# Substitutions in a minibinder against BamHI

The binder covers a largely helical surface of the type-2 restriction enzyme BamHI, where aromatic and aliphatic side chains lie among polar and charged ones, with loops around the edge. The binder itself has 77 residues and three helices.

Target sequence: MITKLYNYRSGESVVPKDQLQGVCNILSSVNPHVRKNTVSEIREVILSGLAIQGWSGAFRIDVASKITISSYKDGIGLCLQTGNISRIYADLLKLQSLYLKGKIKAGIIILPQKVLAIKLASNMVSYERLVGELSIFNQVISMPLVIIGFNAEELL

Starting binder sequence: DDDDEDEDEELAEEIVSLMTRLRVSARSLRRIERTLEEAVKDFRKDGDPSSPEDRRDYRLEVAFLKAVRRLLRARRS

Structure prediction before any mutation:
Amino acid sequence: MITKLYNYRSGESVVPKDQLQGVCNILSSVNPHVRKNTVSEIREVILSGLAIQGWSGAFRIDVASKITISSYKDGIGLCLQTGNISRIYADLLKLQSLYLKGKIKAGIIILPQKVLAIKLASNMVSYERLVGELSIFNQVISMPLVIIGFNAEELL
Amino acid sequence: DDDDEDEDEELAEEIVSLMTRLRVSARSLRRIERTLEEAVKDFRKDGDPSSPEDRRDYRLEVAFLKAVRRLLRARRS
């Protein structure tokens, strides 16, 4: 399994090494089967692995808000994105809002590499797509951010 | 879900306020506007309206687009 990392505003220097290694270890264990609900299975494996490592699960961006990010641990906000392209901008905004409020010191966005994304859905956003678009938001997104692209071997 | 719409607008206005304080250029705002327009259009075409998460993310991005457009309009006046 190969993961790819992209550092935005030195994200890797802010995210604790043990947390980042733990996330990468979970992503290396993703092993989807070619069958119905493959995306849900991938999400379950990743989110369950994060929970075992002490990540919070869904975390509200404000106490009065129903808007959530995927998980949170020790000042690091995390979004797992396996949806269509339009959903990554919401993730950026959610994390930036938490950063402005002092709730996080860095963000992590996890999404599939293109080679996996095209197998999962025709319009799924990819690691390469997000990395290629981040510069559009340079004047708006001010937080340290680590973008992690995962790939998975298919069995059967 | 109506309460979610108000929260989405508050978040978008917070980000727009940041753009004003950082003096984000009109050129950058127009690039952001065009990017968000394509994203909203793509979501309308291919999104999953039965997913609550997809609906919330869509509303947030629409709110952000509206806020960016308001800022661009205000600069022209």
């Amino acid at each position: 399994m190969i993961t790819k990392l992209y550092n935005y505003r030195s994200g890797e220097s802010v995210v604790p090494k043990d947390q980042l290694q733990g996330v990468c270890n979970i992503l290396s264990s993703v092993n989807p089967h070619v069958r119905k609900n493959t995306v849900s299975e991938i999400r379950e494996v990743i989110l369950s692995g994060l929970a075992i490592q002490g990540w919070s699960g869904a975390f509200r961006i404000d106490v009065a808000s129903k808007i959530t990010i995927s998980s949170y641990k020790d000042g690091i906000g995390l979004c797992l994105q396996t949806g269509n392209i339009s959903r990554i901008y919401a993730d950026l905004l959610k994390l930036q809002s938490l950063y402005l409020k002092g709730k996080i010191k860095a963000g992590i966005i996890i999404l599939p590499q293109k080679v996996l994304a095209i197998k999962l859905a025709s319009n799924m956003v990819s690691y390469e797509r997000l990395v290629g678009e981040l510069s559009i938001f340079n004047q708006v997104i001010s937080m340290p951010l680590v973008i992690i692209g995962f790939n998975a071997e298919e069995l059967l | 879900d109506d309460d979610d719409e108000d929260e989405d607008e508050e978040l978008a206005e917070e980000i727009v306020s940041l753009m004003t304080r950082l003096r984000v250029s009109a050129r950058s705002l127009r690039r952001i506007e065009r990017t968000l327009e394509e994203a909203v259009k793509d979501f309308r075409k291919d999104g999953d309206p039965s997913s609550p998460e997809d609906r919330r993310d869509y509303r947030l991005e629409v709110a952000f687009l509206k806020a960016v457009r308001r800022l661009l309009r205000a600069r022209r006046s």

All structures and effects described here come from computation, and none is measured in an experiment. Each variant is compared with the parent sequence, meaning the best design so far. Residues belong to the binder unless identified as the target's.

## L22W and D46N

Q: Would the L22W and D46N variant bind the target more weakly than the parent sequence, or more strongly?

A: Probably neither; the predictions are roughly equal. In helix 1, L22 grazes target Q139, whereas the larger tryptophan rests on target V140. In helix 2, D46N gives up a hydrogen bond to target N123. The binder shifts, and gains may offset losses. The parent sequence stays.

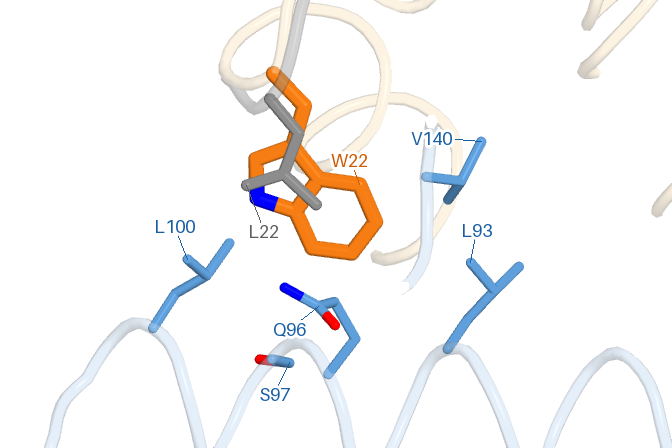
L22W near target L93, L100 and V140, with the parent overlaid on the variant's pose, the old side chain gray, the new one orange and target residues blue. Dashes in these pictures mark polar contacts in a single prediction; the text follows the consensus of the predictions, so the two can differ.

## E7A and D46H

Q: In what direction, if any, would E7A with D46H move binding?

A: Sharply upward, by prediction, and both are carried forward. In helix 1, A7 keeps only a light touch on target A64. H46 exchanges the hydrogen bond to target N123 for glancing contact with target N84 and R87. Elsewhere, S25 gains a hydrogen bond to target Q139, and D42 to target S86. Shedding negative charge may help this acidic binder settle, though neither substitution can be credited alone.

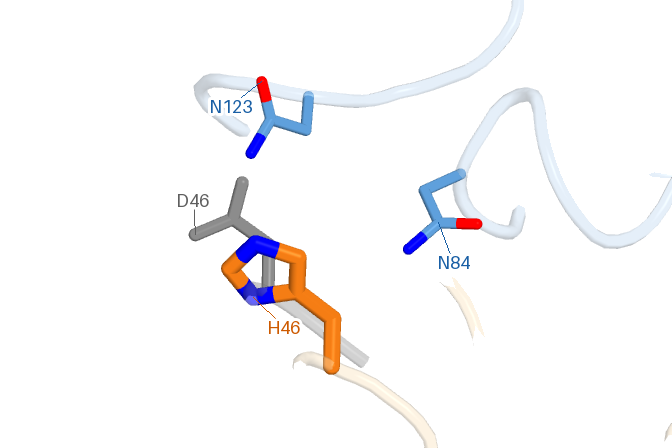
D46H with target N84 and N123.

## D42Q and F64L

Q: Would D42Q with F64L hurt how this binder sticks to the target?

A: Yes, the pair is predicted to hurt badly and is dropped. In helix 2, Q42 loses the aspartate's hydrogen bonds to target N84 and S86. In helix 3, F64 lies against target L93, but L64 only brushes target S86 as the binder adopts a different pose. Either loss could be responsible.

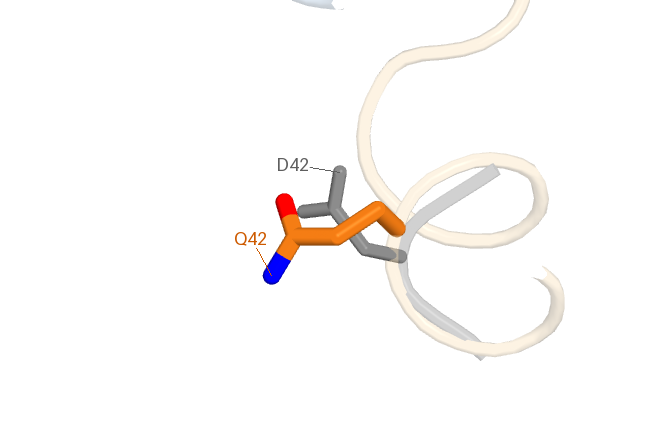
D42Q, with the parent overlaid on the variant's pose and no target residue close enough to draw.

## E10R

Q: Following E10R, how does the binder compare with the parent sequence?

A: It is predicted to bind better, and R10 is kept. Neither side chain at this helix 1 position holds a steady contact here, so local contacts do not explain the gain. The charge reversal may act indirectly, since D42 gains a hydrogen bond to target N123 and D57 a salt bridge with target R87.

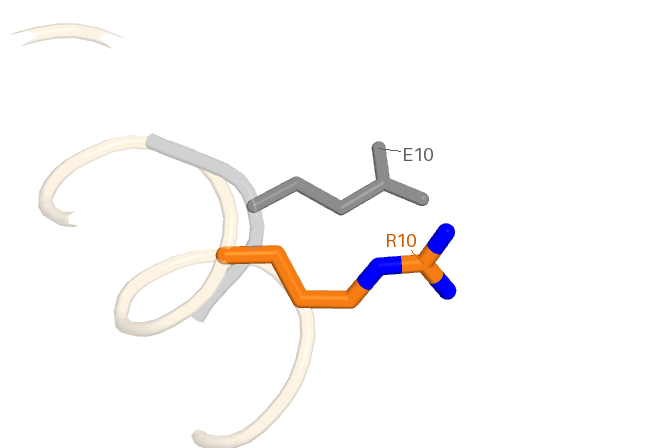
E10R, with no target residue close enough to draw.

## S28T

Q: Does S28T weaken or strengthen the binder's grip?

A: It weakens the modelled grip, so serine stays. In helix 2, threonine preserves the hydrogen bond to target Q139 and also presses against that residue. However, the S25 backbone loses its bond to target Q139, and D8 its bond to target S65. The extra methyl group may disturb a close fit.

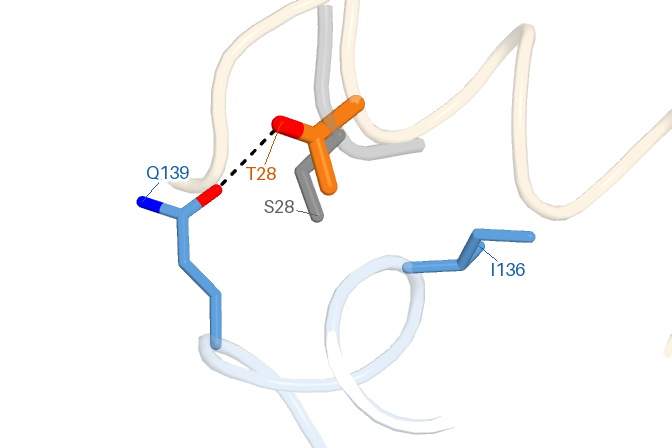
S28T with target I136 and Q139.

## S28Y and F43S

Q: Would the S28Y and F43S variant bind more weakly than the parent sequence, or more strongly?

A: Far more weakly, by prediction, and it is set aside. Y28 loses the hydrogen bond to target Q139, perhaps because the ring is too bulky. Further along helix 2, S43 replaces phenylalanine's packing against target S86 and R87 with a hydrogen bond to target N84. The binder shifts, and loop residues V24 and S25 lose contacts with target Q139.

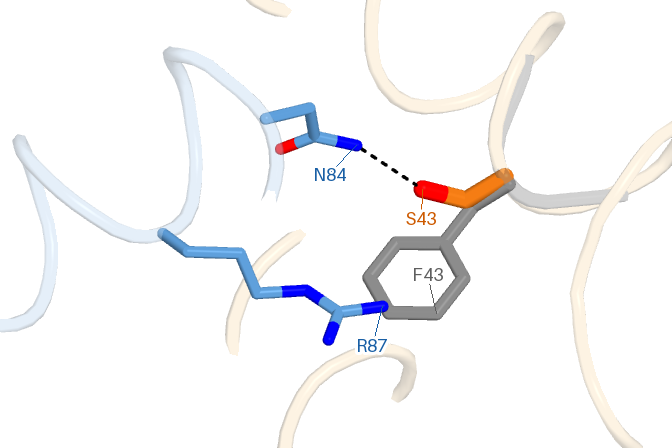
F43S with target N84 and R87, the parent overlaid on the variant's pose.

## R31F and I32R

Q: Which way, if at all, would R31F with I32R move binding?

A: Steeply downward, in the computation, so neither is kept. In the parent sequence, these helix 2 residues both cover target I136, and I32 also meets target F137 and V140. The variant cannot be placed reliably, leaving its contacts unknown. Forcing arginine's charge into that hydrophobic patch is a plausible cause.

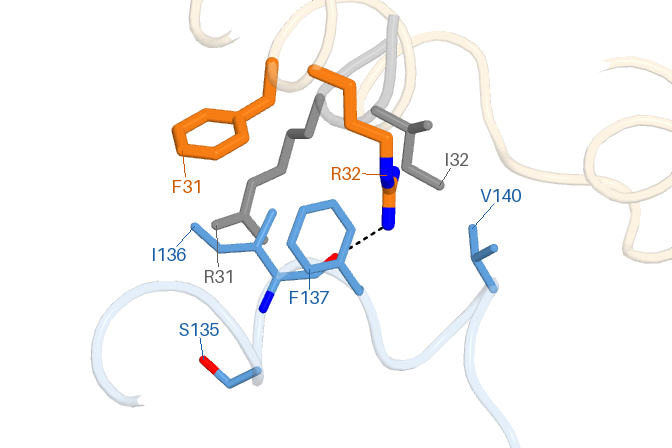
R31F and I32R with target S135, I136, F137 and V140.

## L36Y and A39R

Q: Would L36Y with A39R hurt the binder's hold on the target?

A: Yes, severe harm is predicted, and the parent sequence stays. In helix 2, L36 skims target Y89 while the small A39 sits against target S86 and Y89. No trustworthy arrangement emerges for the variant. Arginine may not fit in alanine's space, or the tyrosine hydroxyl may be costly to bury.

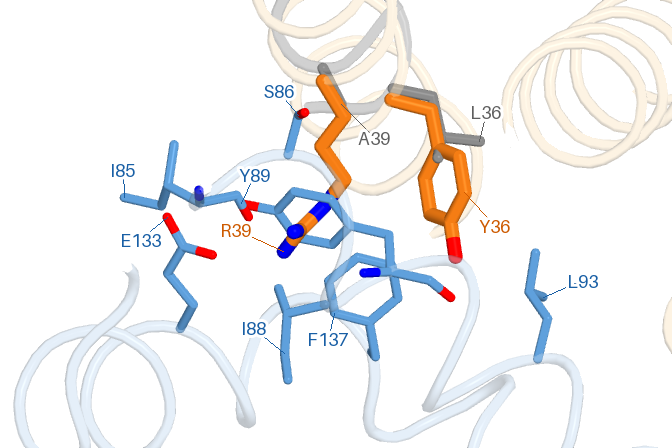
L36Y and A39R overlaid on the parent's pose, near target S86, Y89, L93 and F137.

## S28Q and L60M

Q: Following S28Q and L60M, how does binding compare with that of the parent sequence?

A: It is predicted to be much worse, and both are discarded. The longer Q28 bonds to the backbone of target I136 instead of to target Q139. In helix 3, L60 nestles against target A90, L93 and K94, whereas M60 merely grazes target R87. The binder sits differently, suggesting that one or both original residues help position it.

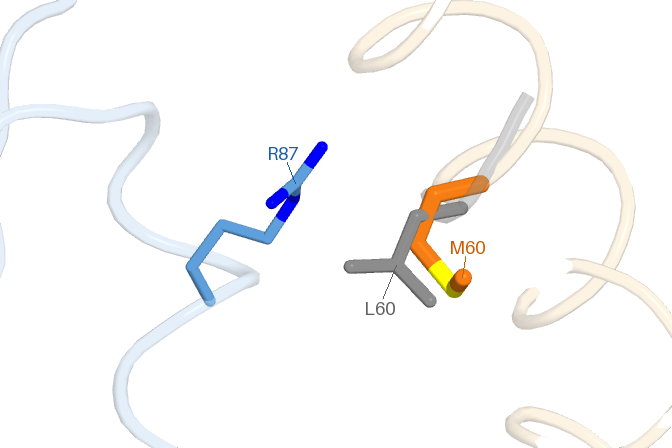
L60M with target R87, the parent overlaid on the variant's pose.

## L36F

Q: Does L36F loosen or tighten the grip on the target?

A: It tightens the predicted grip and joins the parent sequence. Where leucine scarcely reaches target Y89, phenylalanine lies against target Y89, L93 and F137. The larger nonpolar ring probably fills space that leucine leaves open. R56 also gains a hydrogen bond to the backbone of target K66, although I32 loses its packing against target F137.

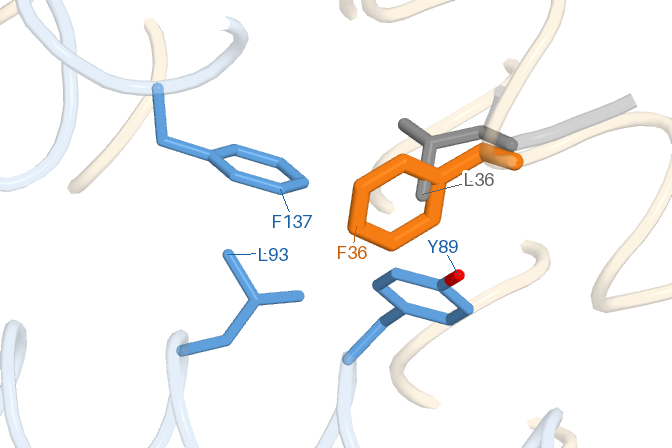
L36F with target Y89, L93 and F137.

## G47A and L60M

Q: Would the G47A and L60M variant be a weaker or a stronger binder than the parent sequence?

A: Much weaker, the modelling suggests, so it is not kept. The loop residue G47 lightly touches target N84, and L60 rests on target I67 and L93. Neither replacement makes a lasting contact. Flexible methionine may fit less well than branched leucine, but alanine could also restrict the loop.

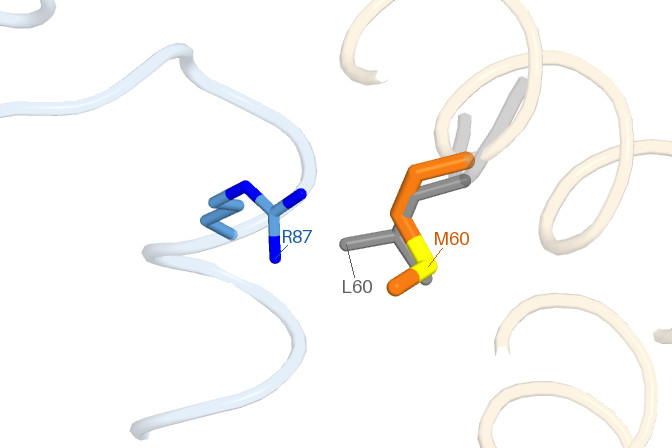
L60M and target R87, with the parent superimposed on the variant's pose.

## Y58F

Q: In what direction, if any, would Y58F move binding?

A: In neither; predicted binding stays about level, and tyrosine remains. This helix 3 position has no steady contact with the target before or after, so its hydroxyl appears to matter little. Elsewhere, I32 regains target F137 while F43 slips off target S86.

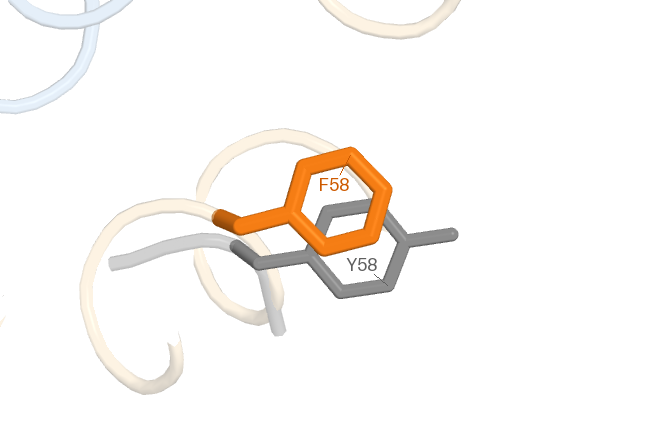
Y58F, with no target residue near enough to draw.

## D8S and A39G

Q: Would D8S with A39G hurt how the binder sticks?

A: No, the pair is expected to help, and both are carried forward. In helix 1, S8 gives up a hydrogen bond to target S65 and only brushes target I67. G39 likewise eases off target S86 and Y89. Smaller side chains may let other residues settle: L11 now meets target L93, E14 meets target L100, and D4 bonds to the backbone of target K66.

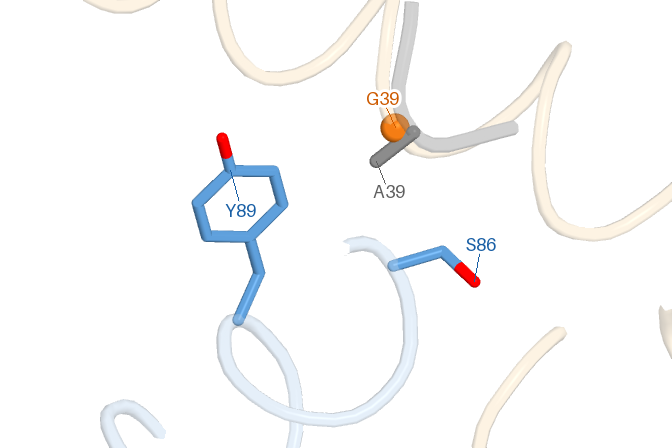
A39G with target S86 and Y89.

## F64L

Q: Following F64L alone, how does the binder compare with the parent sequence?

A: It is predicted to bind far worse, so phenylalanine stays. F64 spans target L93 and V140, while leucine reaches only the former. L11 also loses its packing against target L93 and S97. With this substitution now isolated, the ring's size and shape seem to matter beyond simple hydrophobicity.

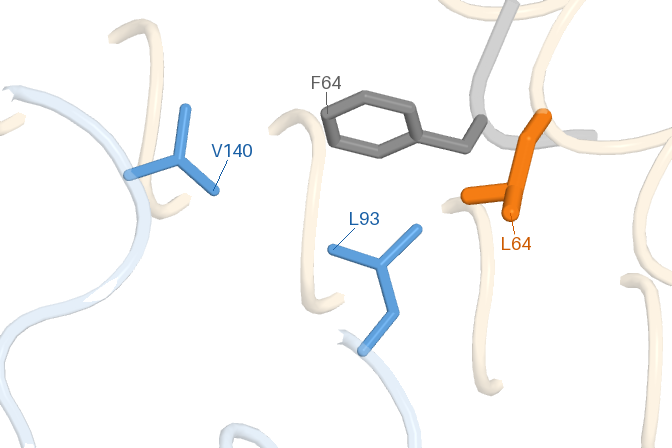
F64L with target L93 and V140.

## I32T and L60G

Q: Does I32T with L60G weaken or strengthen the grip?

A: The pair greatly weakens the computed grip and is dropped. In the parent sequence, I32 lies against target V140, and L60 against target L93 and K94. The variant has no dependable placement. Threonine adds polarity and glycine removes a side chain, so lost hydrophobic packing is a likely cause, perhaps alongside a less stable helix 3.

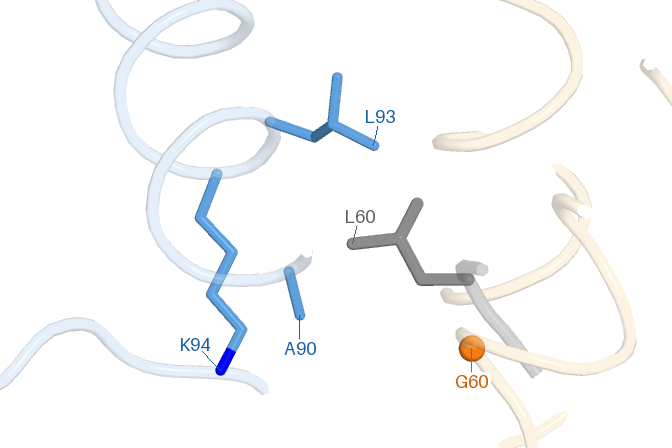
L60G with target A90, L93 and K94.

## S8K and H46Y

Q: Would the S8K and H46Y variant bind more weakly or more strongly?

A: Far more weakly, by prediction, and the parent sequence stands. K8 makes fuller contact with target I67, and Y46 adds target N123 to histidine's contact with target N84. Meanwhile, D42 loses its hydrogen bond to target N84. Added bulk may disturb this polar region, but the contacts hardly explain so large a drop.

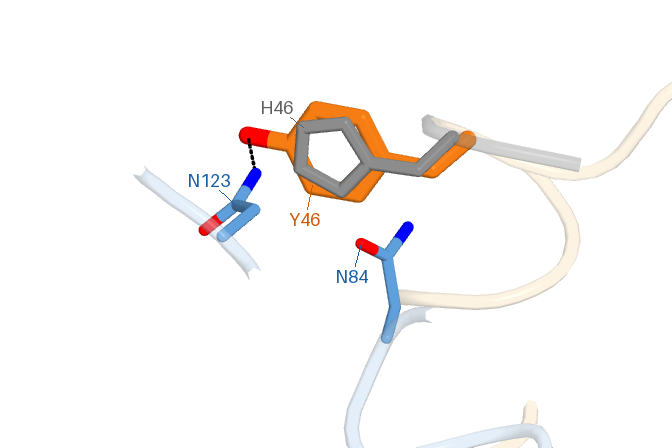
H46Y with target N84 and N123.

## S8L and D57Y

Q: Which way, if at all, would S8L with D57Y move binding?

A: Far downward, as modelled, so neither is kept. L8 leans on target I67. In helix 3, Y57 forms hydrogen bonds to target D91 and K94 but forfeits aspartate's salt bridge with that lysine. E14 also leaves target L100, and I32 leaves target V140. The lost charge pairing, or bulk at either position, may outweigh the new contacts.

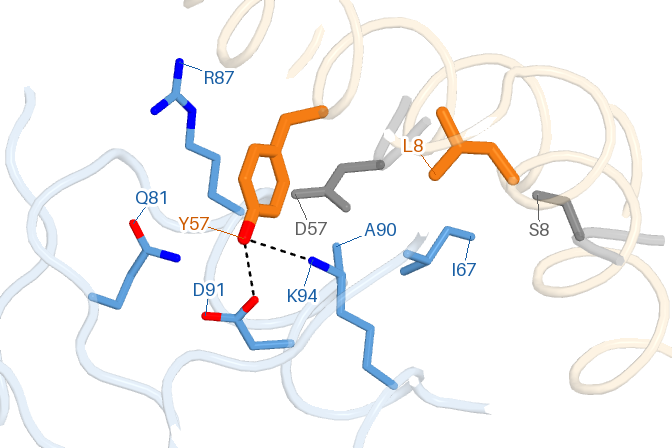
S8L and D57Y near target I67, R87, A90, D91 and K94.

## D54E and E61R

Q: Would D54E with E61R hurt the binder's hold?

A: No, these helix 3 substitutions are predicted to help, and both are kept. E54 rests against target R87, whose salt bridge passes from D54 to D57. R61 bonds to target S86, where E61 bonds to the backbone of target A90. The H46 backbone also gains a bond to target N84. This rearranged polar network may explain the gain, though the individual contributions are unknown.

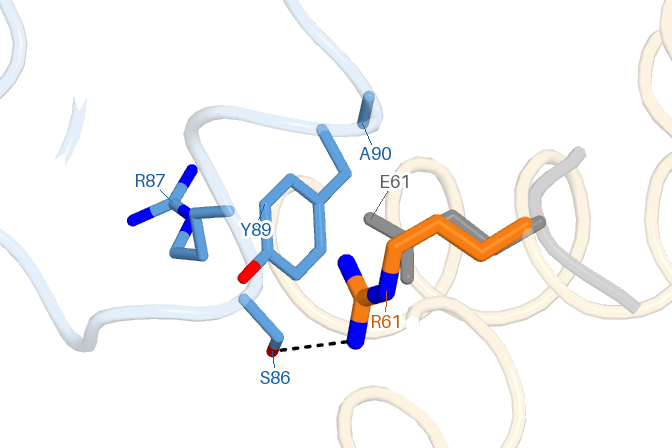
E61R with target S86, R87, Y89 and A90.

## D4P and H46Y

Q: Following D4P and H46Y, how does the binder compare with the parent sequence?

A: It is predicted to bind worse, and neither is adopted. Y46 makes the same contacts as histidine. In helix 1, P4 loses aspartate's hydrogen bonds to target S65 and the backbone of target K66. D3 takes these over, but L11 comes away from target L93 and S97, hinting that proline alters how the helix sits.

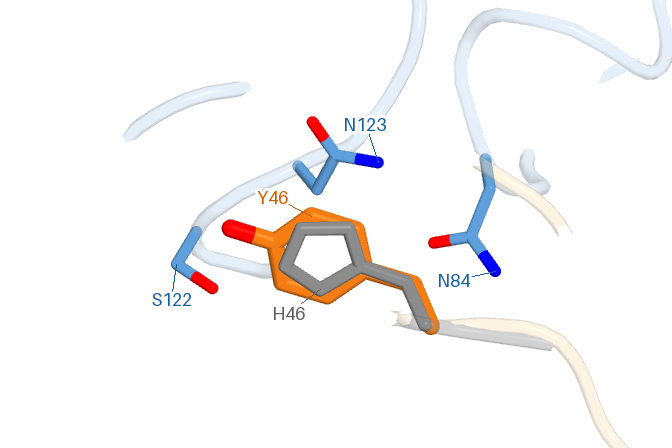
H46Y with target N84, S122 and N123.

## E7A, D8S, E10R, L36F, A39G, D46H, D54E and E61R together

The best design overall is: DDDDEDASERLAEEIVSLMTRLRVSARSLRRIERTFEEGVKDFRKHGDPSSPEERRDYRLRVAFLKAVRRLLRARRS

It is predicted to bind far better than the starting design, and its interface is modelled with confidence. In this complex, R10 forms a salt bridge with target D62.

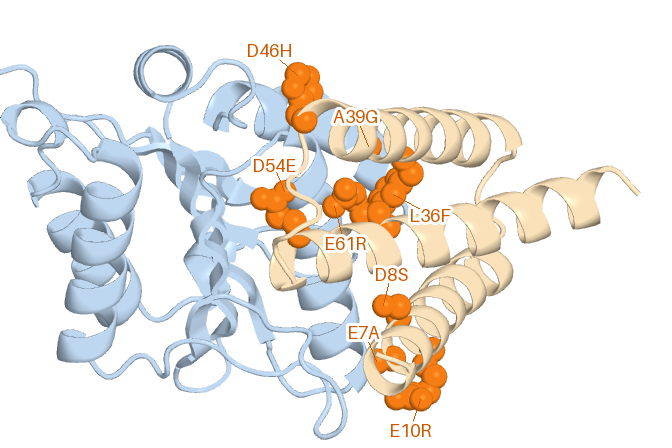
The whole final complex, with the target pale blue, the binder pale orange and side chains that differ from the start as orange spheres.

## What this target wants from a binder

The predictions favor a hydrophobic center over target Y89, L93, F137 and V140. Single substitutions support phenylalanine over leucine at binder positions 36 and 64, while paired substitutions suggest keeping the branched, nonpolar I32 and L60.

Around that center, they favor well-placed polar groups: a small S28 bonding to target Q139, D42 to target S86 and N123, R61 to target S86, and an acidic D57 pairing with target R87 and K94. Arginine is preferred to glutamate at position 10. Small residues at 7, 8 and 39 and histidine at 46 also accompany gains, although each is tested only in a pair.

The changes to avoid, on these predictions, are enlarging position 28, shrinking 64, and making 32 polar or charged. Variants with methionine or glycine at 60, bulky residues at 8 or 39, or tyrosine at 46 or 57 also fare poorly, even when the new side chain touches more of the target.